Biochemist: The target is a MazF family transcriptional regulator from Pseudonocardiales: MSTPAGRVQYGQVWVSRDEVMGPMNYLVVSSDAYNDAFGDRRIIAVEVDSRAVYEGTYREPIIDAGTAMLDRIVWVARSALQEQVAELHPHRHAAVAEQLRELIGN

The starting antibody Fv, numbered sequentially along each chain, is: VH: QVQLVQSGAEVKKPGSSVKVSCKASGGSGIIFRISWVRQAPGQGLEYLGYIGLKNGYTNYNEKFKGRVTITADKSTSTAYMELSSLRSEDTAVYYCARLGNGGFDGEPSKGVWGQGTMVTVSS VL: DVVMTQSPLSLPVTLGQPASISCRSSQSLVNYYGDIFLNWFQQRPGQSPRRLIYKASNRDSGVPDRFSGSGSGTDFTLKISRVEAEDVGVYYCMQDLRLPPTFGQGTKLEIK

Co-folded model of the target and the binder:
């Protein structure tokens, strides 16, 4: 059966299943414009702590995924992202983007 | 809260197909994955496959390769499991369930199962 | 596939006494973050399974506190501190670290 090939979007949480590490969740933080242009190869994401949902400085709770660690910014190959498993609530999109801007640059 | 409601019991002849539906309703949470598990009379639980509701990603138990097709309708939050080339050994209760959500299922009350659909395969 | 082995397969218990069910996996159920992918389900006679415990030790909503889970790595235990009549049924462990998810054989709990 063909797998639908959707582009990843800002705010989506995707799982990557590694043979050694097990399931790892990533929150997509690259913009939709970036994802449209480069998202077939690589994605900018933050790591998600899958152990618990909690709040904190640069810690964004995501229901059904854990806690996004906004200072754990990574590059992830698009091919490593297996399926979307959660999403950042739309009303949190602007606040998370602002926190990421605070982390990057001056 | 969130409920998984399945279609009714089916009686089928060998060689035919059955399609069981599973609708998520009653909750405010978003469901991203629906899994299918069956239980033959007096037996344990057997995983069939799952579908990711947002992007249609599927995983199938290799035991059922080629006979199980899992699909979804995103607009209605409904998953479907179709089993083809039915045999008497396929007589079982078929459950849809929320077993996990990509390695995290840490919210209370999220591990729900449907009521089950009895599929009987007889001549 | 990850093999899940339960012990005992049949568990007669006197009402009011404790019960303990063991589950062993053929490989570690812990991911990079230390998250544990071991769940316990209860299936009462004639009913669908329901989740009791997730992440090895967390009780699901509505589950009485007489149920507890423990363990890490490959060895896990479900305990009932005082068995009640409503606890009759079959208990399954399940792993969801590796695809496909796999279940133990089940442990049938009965009141003597």
């Amino acid at each position: 059966m063909s797998t639908p090939a959707g582009r990843v979007q800002y705010g989506q949480v995707w799982v990557s299943r590694d043979e050694v590490m097990g399931p790892m969740n990533y929150l997509v933080v690259s913009s939709d414009a970036y994802n449209d242009a480069f998202g077939d190869r690589r994605i900018i994401a933050v790591e998600v702590d899958s152990r618990a949902v909690y709040e904190g400085t640069y810690r964004e709770p995501i229901i059904d995924a854990g806690t996004a660690m906004l200072d754990r910014i990574v590059w992830v190959a698009r091919s490593a992202l297996q399926e979307q498993v959660a999403e950042l609530h739309p009303h949190r999109h602007a606040a998370v983007a602002e926190q990421l801007r605070e982390l990057i640059g001056n | 809260q969130v409920q998984l409601v399945q279609s009714g019991a089916e009686v089928k002849k060998p060689g035919s197909s059955v399609k069981v539906s599973c609708k998520a309703s009653g909750g405010s949470g978003i469901i991203f994955r629906i899994s299918w598990v069956r239980q033959a009379p007096g037996q344990g639980l057997e995983y069939l496959g799952y579908i990711g509701l947002k992007n249609g990603y599927t995983n199938y138990n290799e035991k059922f390769k080629g006979r199980v097709t899992i699909t979804a309708d995103k607009s209605t939050s409904t998953a479907y499991m179709e089993l083809s080339s039915l045999r008497s050994e396929d007589t079982a209760v078929y459950y849809c369930a929320r077993l996990g959500n990509g390695g995290f299922d840490g919210e209370p009350s999220k591990g729900v199962w449907g009521q089950g659909t009895m599929v009987t395969v007889s001549s | 596939d990850v093999v899940m082995t339960q012990s005992p397969l049949s568990l007669p218990v006197t009402l009011g006494q404790p019960a303990s069910i063991s589950c062993r996996s053929s490989q570690s159920l812990v991911n990079y973050y230390g998250d544990i992918f071991l769940n316990w389900f209860q299936q009462r006679p004639g009913q669908s399974p329901r989740r009791l415990i997730y992440k090895a030790s967390n009780r699901d909503s509505g589950v009485p506190d007489r149920f507890s889970g423990s363990g890490s790595g490959t060895d896990f235990t479900l305990k009932i501190s005082r068995v009640e009549a409503e606890d009759v049924g079959v208990y399954y462990c399940m792993q969801d670290l590796r695809l496909p998810p796999t279940f133990g054989q089940g442990t049938k709990l009965e009141i003597k």

Structural biologist: Every structure and binding effect we discuss is computed rather than measured.

Biochemist: The first round is heavy E107P. Is it likely to harm binding?

Structural biologist: Yes, likely harmful. This CDR-H3 glutamate only grazes target V53, I63 and D64, so its contacts explain little. The variant has no reliable bound model, but proline may restrict a backbone shape the loop needs. The starting design remains the current lead.

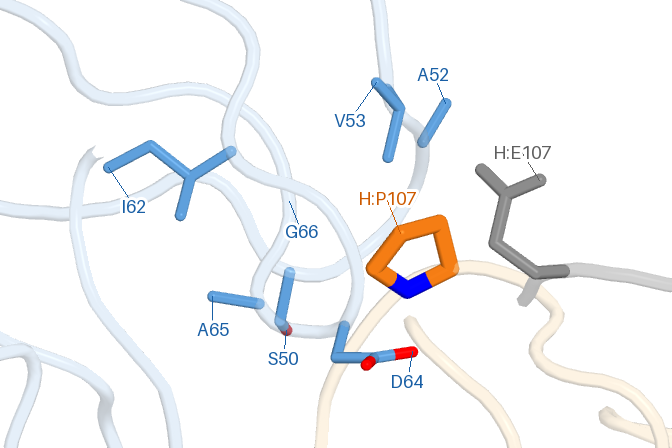
Heavy E107P overlaid on the earlier pose, with the old side chain gray, the new one orange, and target residues including V53, D64 and A65 blue. These views use one predicted model apiece and draw its polar contacts as dashes; the text goes by what most predictions agree on, which may be fewer bonds.

Biochemist: Would light N31R with light F37S make a stronger or a weaker candidate?

Structural biologist: Weaker, by prediction. In CDR-L1, light N31 hydrogen-bonds to target S50 and the backbone of P23, while light F37 rests against that proline. Arginine may be too long for those bonds and serine too small for the packing. The new contacts are uncertain, and neither substitution can be blamed alone.

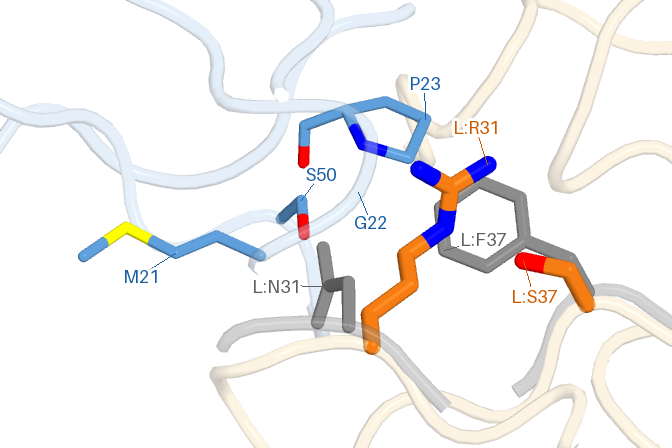
Light N31R and F37S overlaid on the earlier pose, beside target M21, G22, P23 and S50.

Biochemist: Is heavy Y50N with light Y33R expected to enhance or reduce affinity?

Structural biologist: Expected to reduce it. Heavy Y50 packs against target E83 and hydrogen-bonds to it. Light Y33 lies among target M24, V48, R51 and M69, with hydrogen bonds to E47 and, through its own backbone, R51. The variant cannot be placed with confidence. Tyrosine offers a broad ring and a polar tip together, which these replacements probably fail to reproduce.

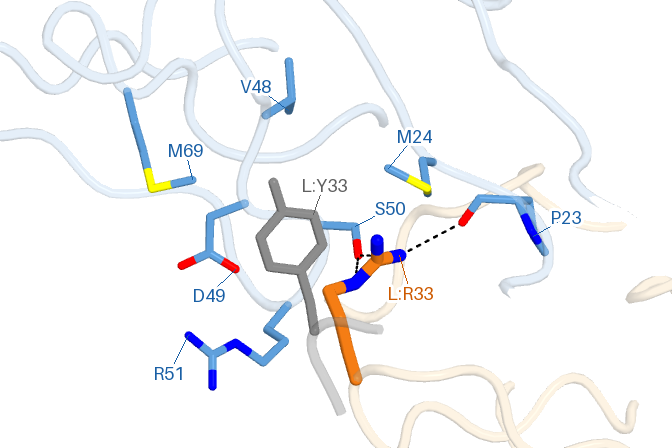
Light Y33R among target M24, V48, R51 and M69.

Biochemist: Should heavy Y57W with heavy F104Y go into affinity maturation?

Structural biologist: No; the pair is predicted to undermine binding. Heavy Y57, in CDR-H2, hydrogen-bonds to target Q82 and lies against Q82 and E83. Heavy F104, in CDR-H3, touches target S50, A52, V53 and D64 through G66. Both replacements add bulk, so crowding at either site is possible, though there is no dependable pose to show it.

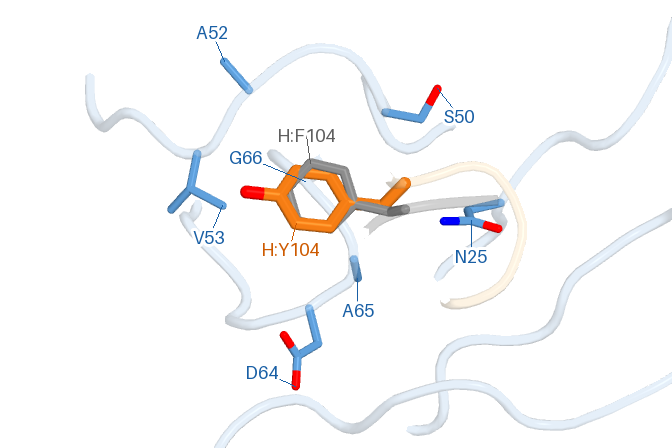
Heavy F104Y near target S50, A52, V53 and D64.

Biochemist: Does heavy E107I push affinity up or down?

Structural biologist: Down, in the prediction. The glutamate's faint contacts with target V53, I63 and D64 again explain little, and the isoleucine's placement is unresolved. Since proline also fares worse, this loop position may prefer a polar or charged side chain.

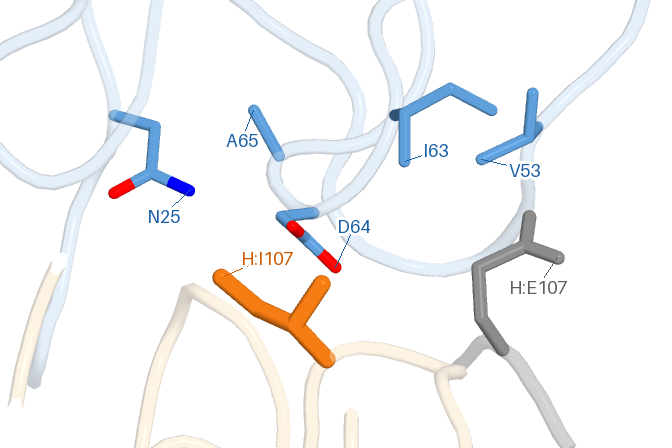
Heavy E107I overlaid on the earlier pose, near target V53, I63 and D64.

Biochemist: How would you categorise heavy G103Y: affinity-enhancing, reducing or neutral?

Structural biologist: Affinity-reducing, as computed. This CDR-H3 glycine just brushes target P23, and no trustworthy arrangement emerges for the tyrosine. The loop may need glycine's flexibility or lack room for a ring. The starting design is still the current lead.

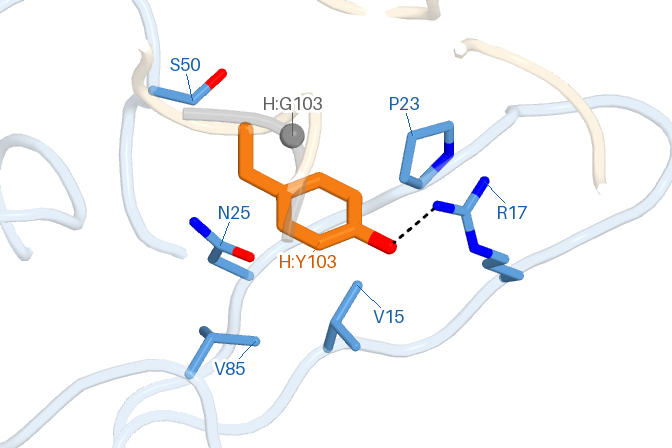
Heavy G103Y near target R17, P23, N25 and V85.

Biochemist: Is heavy Y57F with heavy D105S likely to harm binding?

Structural biologist: No, it is predicted to be highly beneficial, and both substitutions enter the current lead. Heavy F57 gives up the hydrogen bond to target Q82 but still packs against Q82 and E83. Heavy 105, in CDR-H3, has no consistent target contact as either aspartate or serine.

Elsewhere, light N31 gains packing with target G22, and light Y33 trades packing with target V48 for E47. Heavy N55 loses contact with target E83, and heavy K110 loses its salt bridge to target D64. These shifts do not obviously explain so large a gain. Removing a negative charge near an acidic surface may help, but neither substitution can take the credit alone.

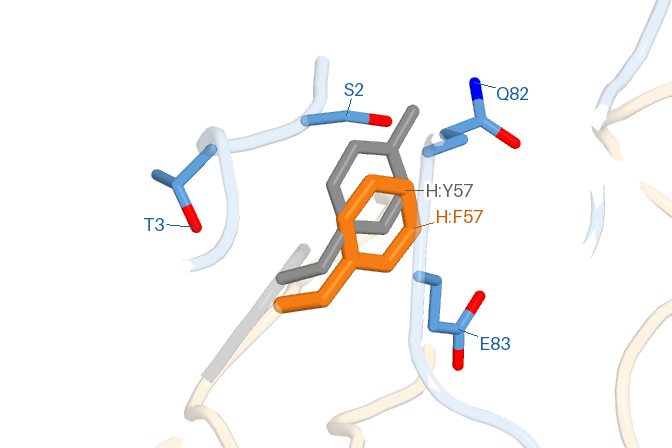
Heavy Y57F beside target S2, T3, Q82 and E83.

Biochemist: Would heavy G102V with light D35R be a stronger or a weaker candidate?

Structural biologist: Much weaker than the current lead, the prediction suggests. Heavy G102, in CDR-H3, scarcely reaches target R17. Light D35, in CDR-L1, hydrogen-bonds to target S50 and lies against S50 and R51. Arginine there could repel target R51, while valine could strain the heavy loop. With both changed and no reliable model of the complex, either explanation remains open.

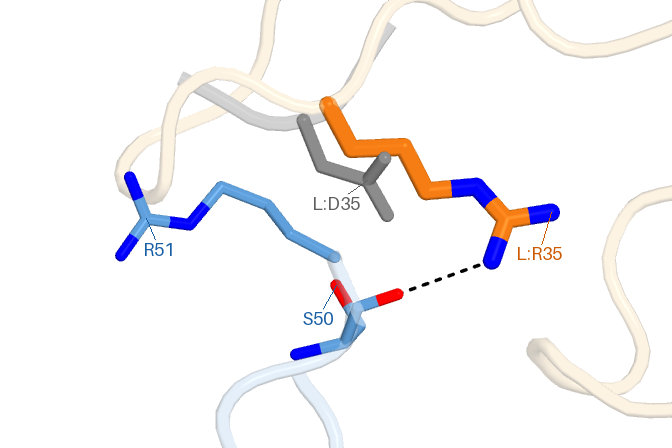
Light D35R beside target S50 and R51.

Biochemist: Is heavy Y50E with heavy N59L expected to enhance or reduce affinity?

Structural biologist: Expected to reduce it sharply. Both sit in CDR-H2, where heavy Y50 packs and hydrogen-bonds with target E83 and heavy N59 has no lasting contact. The variant's geometry is uncertain, but swapping the ring for a negative charge beside target E83 looks unfavourable. The leucine may contribute too.

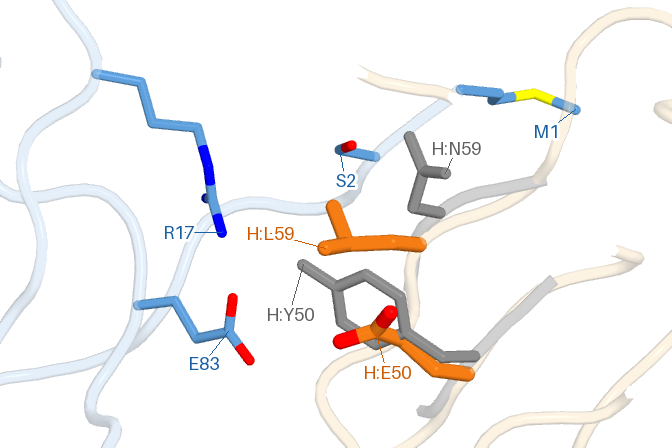
Heavy Y50E and N59L overlaid on the earlier pose, near target S2, R17 and E83.

Biochemist: Should light Y32G go into affinity maturation?

Structural biologist: Optional; predicted binding is about the same, and the current lead keeps its tyrosine. Glycine loses the ring's packing against target M21 and M24 but retains the backbone-to-backbone hydrogen bond with M21. Next door, light Y33 gains packing with target V48, D49 and R51 and loses it with E47, while light N31 no longer touches target G22. The ring seems dispensable, perhaps because the backbone bond survives and its neighbour adjusts.

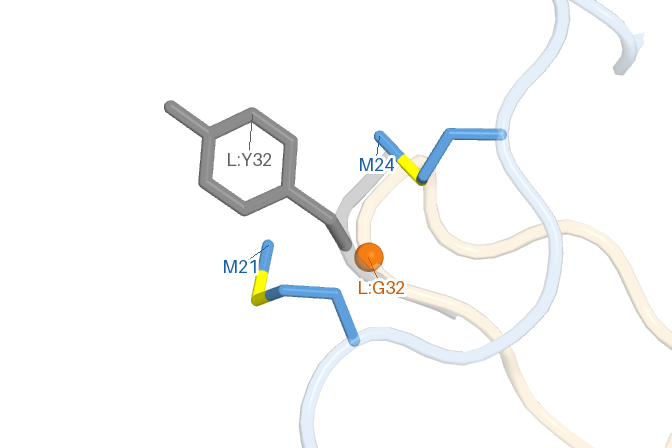
Light Y32G beside target M21 and M24.

Biochemist: In your opinion, does heavy R33Y move affinity up or down?

Structural biologist: Far down, as modelled. This CDR-H1 arginine sits near the like-charged target R17, but it also forms a salt bridge with target E83. Tyrosine cannot supply that bridge, and the variant finds no convincing bound position. I infer that the attraction is worth more than relief from the repulsion.

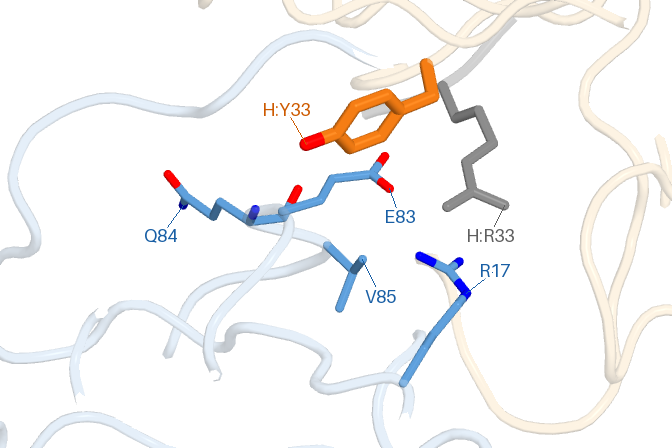
Heavy R33Y overlaid on the earlier pose, near target R17, E83, Q84 and V85.

Biochemist: Categorise light I36T: enhancing, reducing or neutral for affinity.

Structural biologist: Predicted to be affinity-reducing. Neither isoleucine nor threonine engages the target consistently at this CDR-L1 position, and heavy N55 even regains packing with target E83. The contacts do not explain the decline, though isoleucine might support the loop from within.

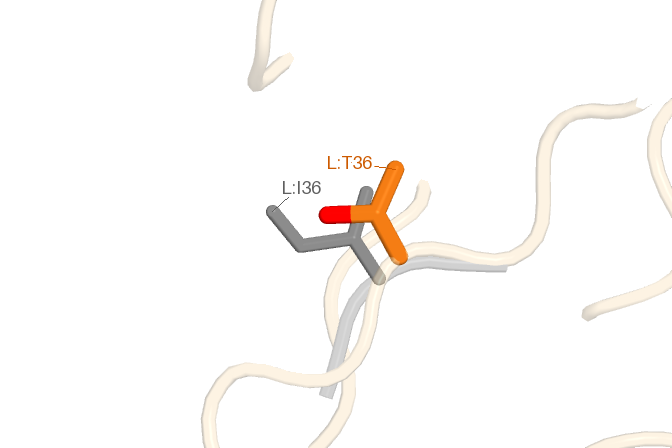
Light I36T, with no target residue close enough to be drawn.

Biochemist: Is heavy F57L likely to harm binding?

Structural biologist: Yes, it is predicted to be very harmful. Heavy F57 lies against target Q82 and E83, whereas the leucine variant cannot be positioned reliably. Leucine is also hydrophobic, so the flat shape of the ring probably matters. The current lead keeps phenylalanine.

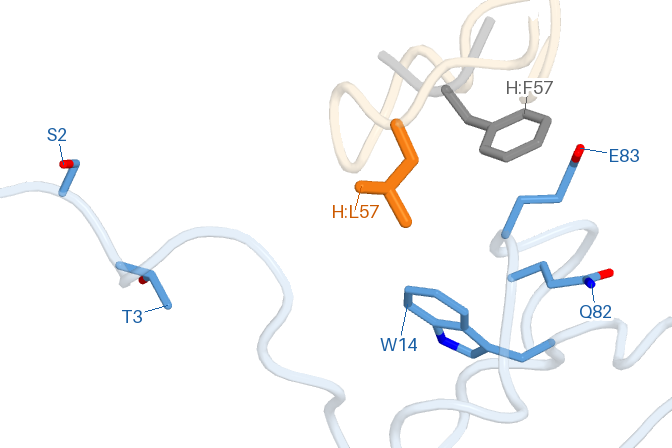
Heavy F57L near target S2, W14, Q82 and E83.

Biochemist: Would light L97F be a stronger or a weaker candidate?

Structural biologist: Stronger, by prediction, and it joins the current lead. In CDR-L3, leucine touches target P23, while phenylalanine covers G22 as well. Glycine leaves the backbone exposed and proline pairs well with aromatic rings, so the broader packing plausibly outweighs the loss of light R98's hydrogen bond to the target D18 backbone.

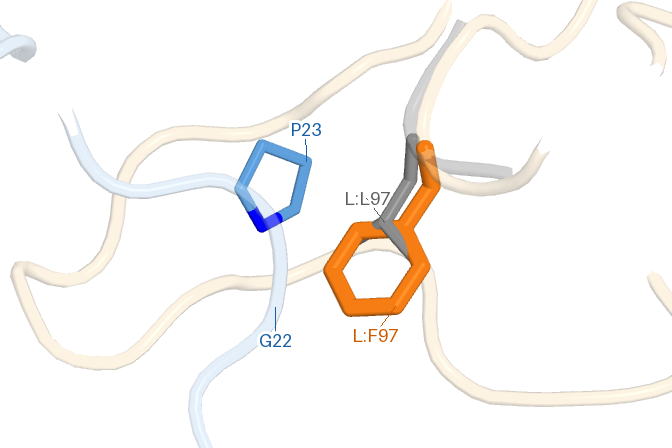
Light L97F beside target G22 and P23.

Biochemist: Is heavy F104G expected to enhance or reduce affinity?

Structural biologist: Expected to enhance it, so it is carried into the current lead. Going into this round, heavy F104 rests against target V85 rather than its starting patch, and glycine makes no persistent target contact. Losing that packing does not explain a gain. Less bulk or more flexibility may let CDR-H3 settle better, which would also fit the poorer result for the pair containing heavy F104Y.

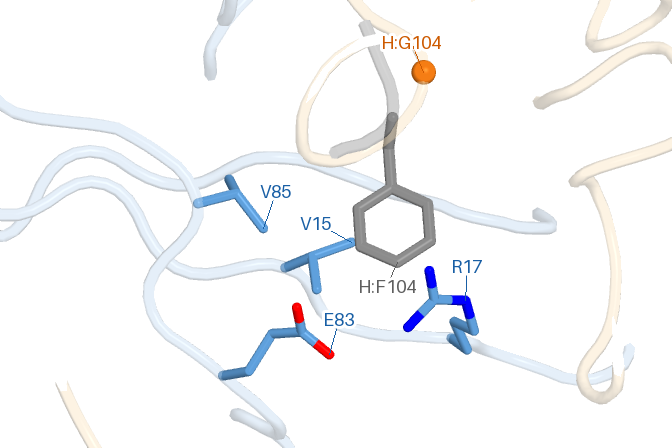
Heavy F104G near target V15, R17, E83 and V85.

Biochemist: Should light D35S go into affinity maturation?

Structural biologist: Optional; computed binding is essentially unchanged, and the current lead keeps aspartate. Both residues lie against target S50 and R51 and hydrogen-bond to S50, with serine bonding to its backbone. A small polar side chain appears sufficient, even without the negative charge.

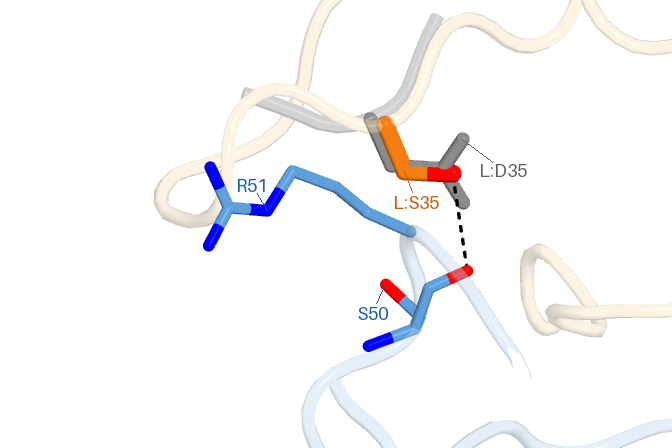
Light D35S beside target S50 and R51.

Biochemist: Which design ranks best overall?

Structural biologist: The one carrying heavy Y57F, F104G and D105S with light L97F. It is predicted to bind far better than the start, with moderate confidence in the modelled interface. Its sequence is: VH: QVQLVQSGAEVKKPGSSVKVSCKASGGSGIIFRISWVRQAPGQGLEYLGYIGLKNGFTNYNEKFKGRVTITADKSTSTAYMELSSLRSEDTAVYYCARLGNGGGSGEPSKGVWGQGTMVTVSS VL: DVVMTQSPLSLPVTLGQPASISCRSSQSLVNYYGDIFLNWFQQRPGQSPRRLIYKASNRDSGVPDRFSGSGSGTDFTLKISRVEAEDVGVYYCMQDFRLPPTFGQGTKLEIK

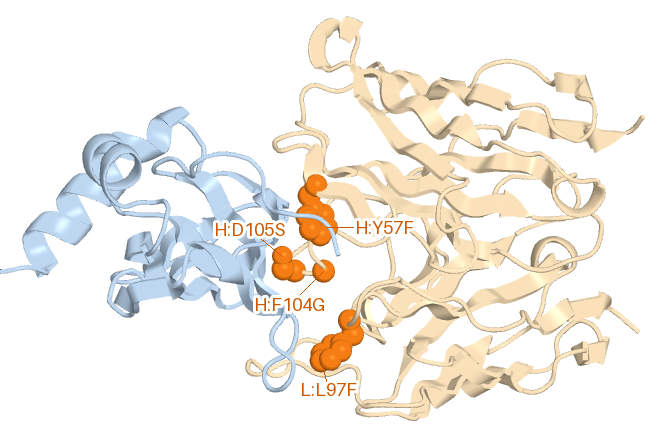
The whole final complex, with the target pale blue, the binder pale orange and side chains that differ from the start as orange spheres.

Biochemist: What does this target want from a binder?

Structural biologist: The predictions favour positive charges and aromatic rings around its acidic residues. Target E83 takes a salt bridge from heavy R33, a hydrogen bond from heavy Y50 and packing from heavy F57. Heavy F32 covers the adjoining target strand from Q84 to E87, and heavy R98 pairs with target D64, though neither is varied here.

On the light chain, they favour rings at F37 and F97 against target P23, a compact hydrogen-bonding residue at N31, and Y33 spanning target M24, E47, V48 and M69. Light 35 accepts aspartate or serine beside target S50, and light 32 seems to need only its backbone.

In CDR-H3, they favour glycine at heavy 103 and 104 and glutamate at 107, while serine at 105 is supported only alongside heavy Y57F. They argue against losing the heavy R33 salt bridge or the ring at heavy 57 and, less certainly, against introducing like charges beside target E83 or R51. Sparse contact does not make a position free to change: replacing heavy G103, heavy E107 or light I36 lowers predicted binding in every variant considered.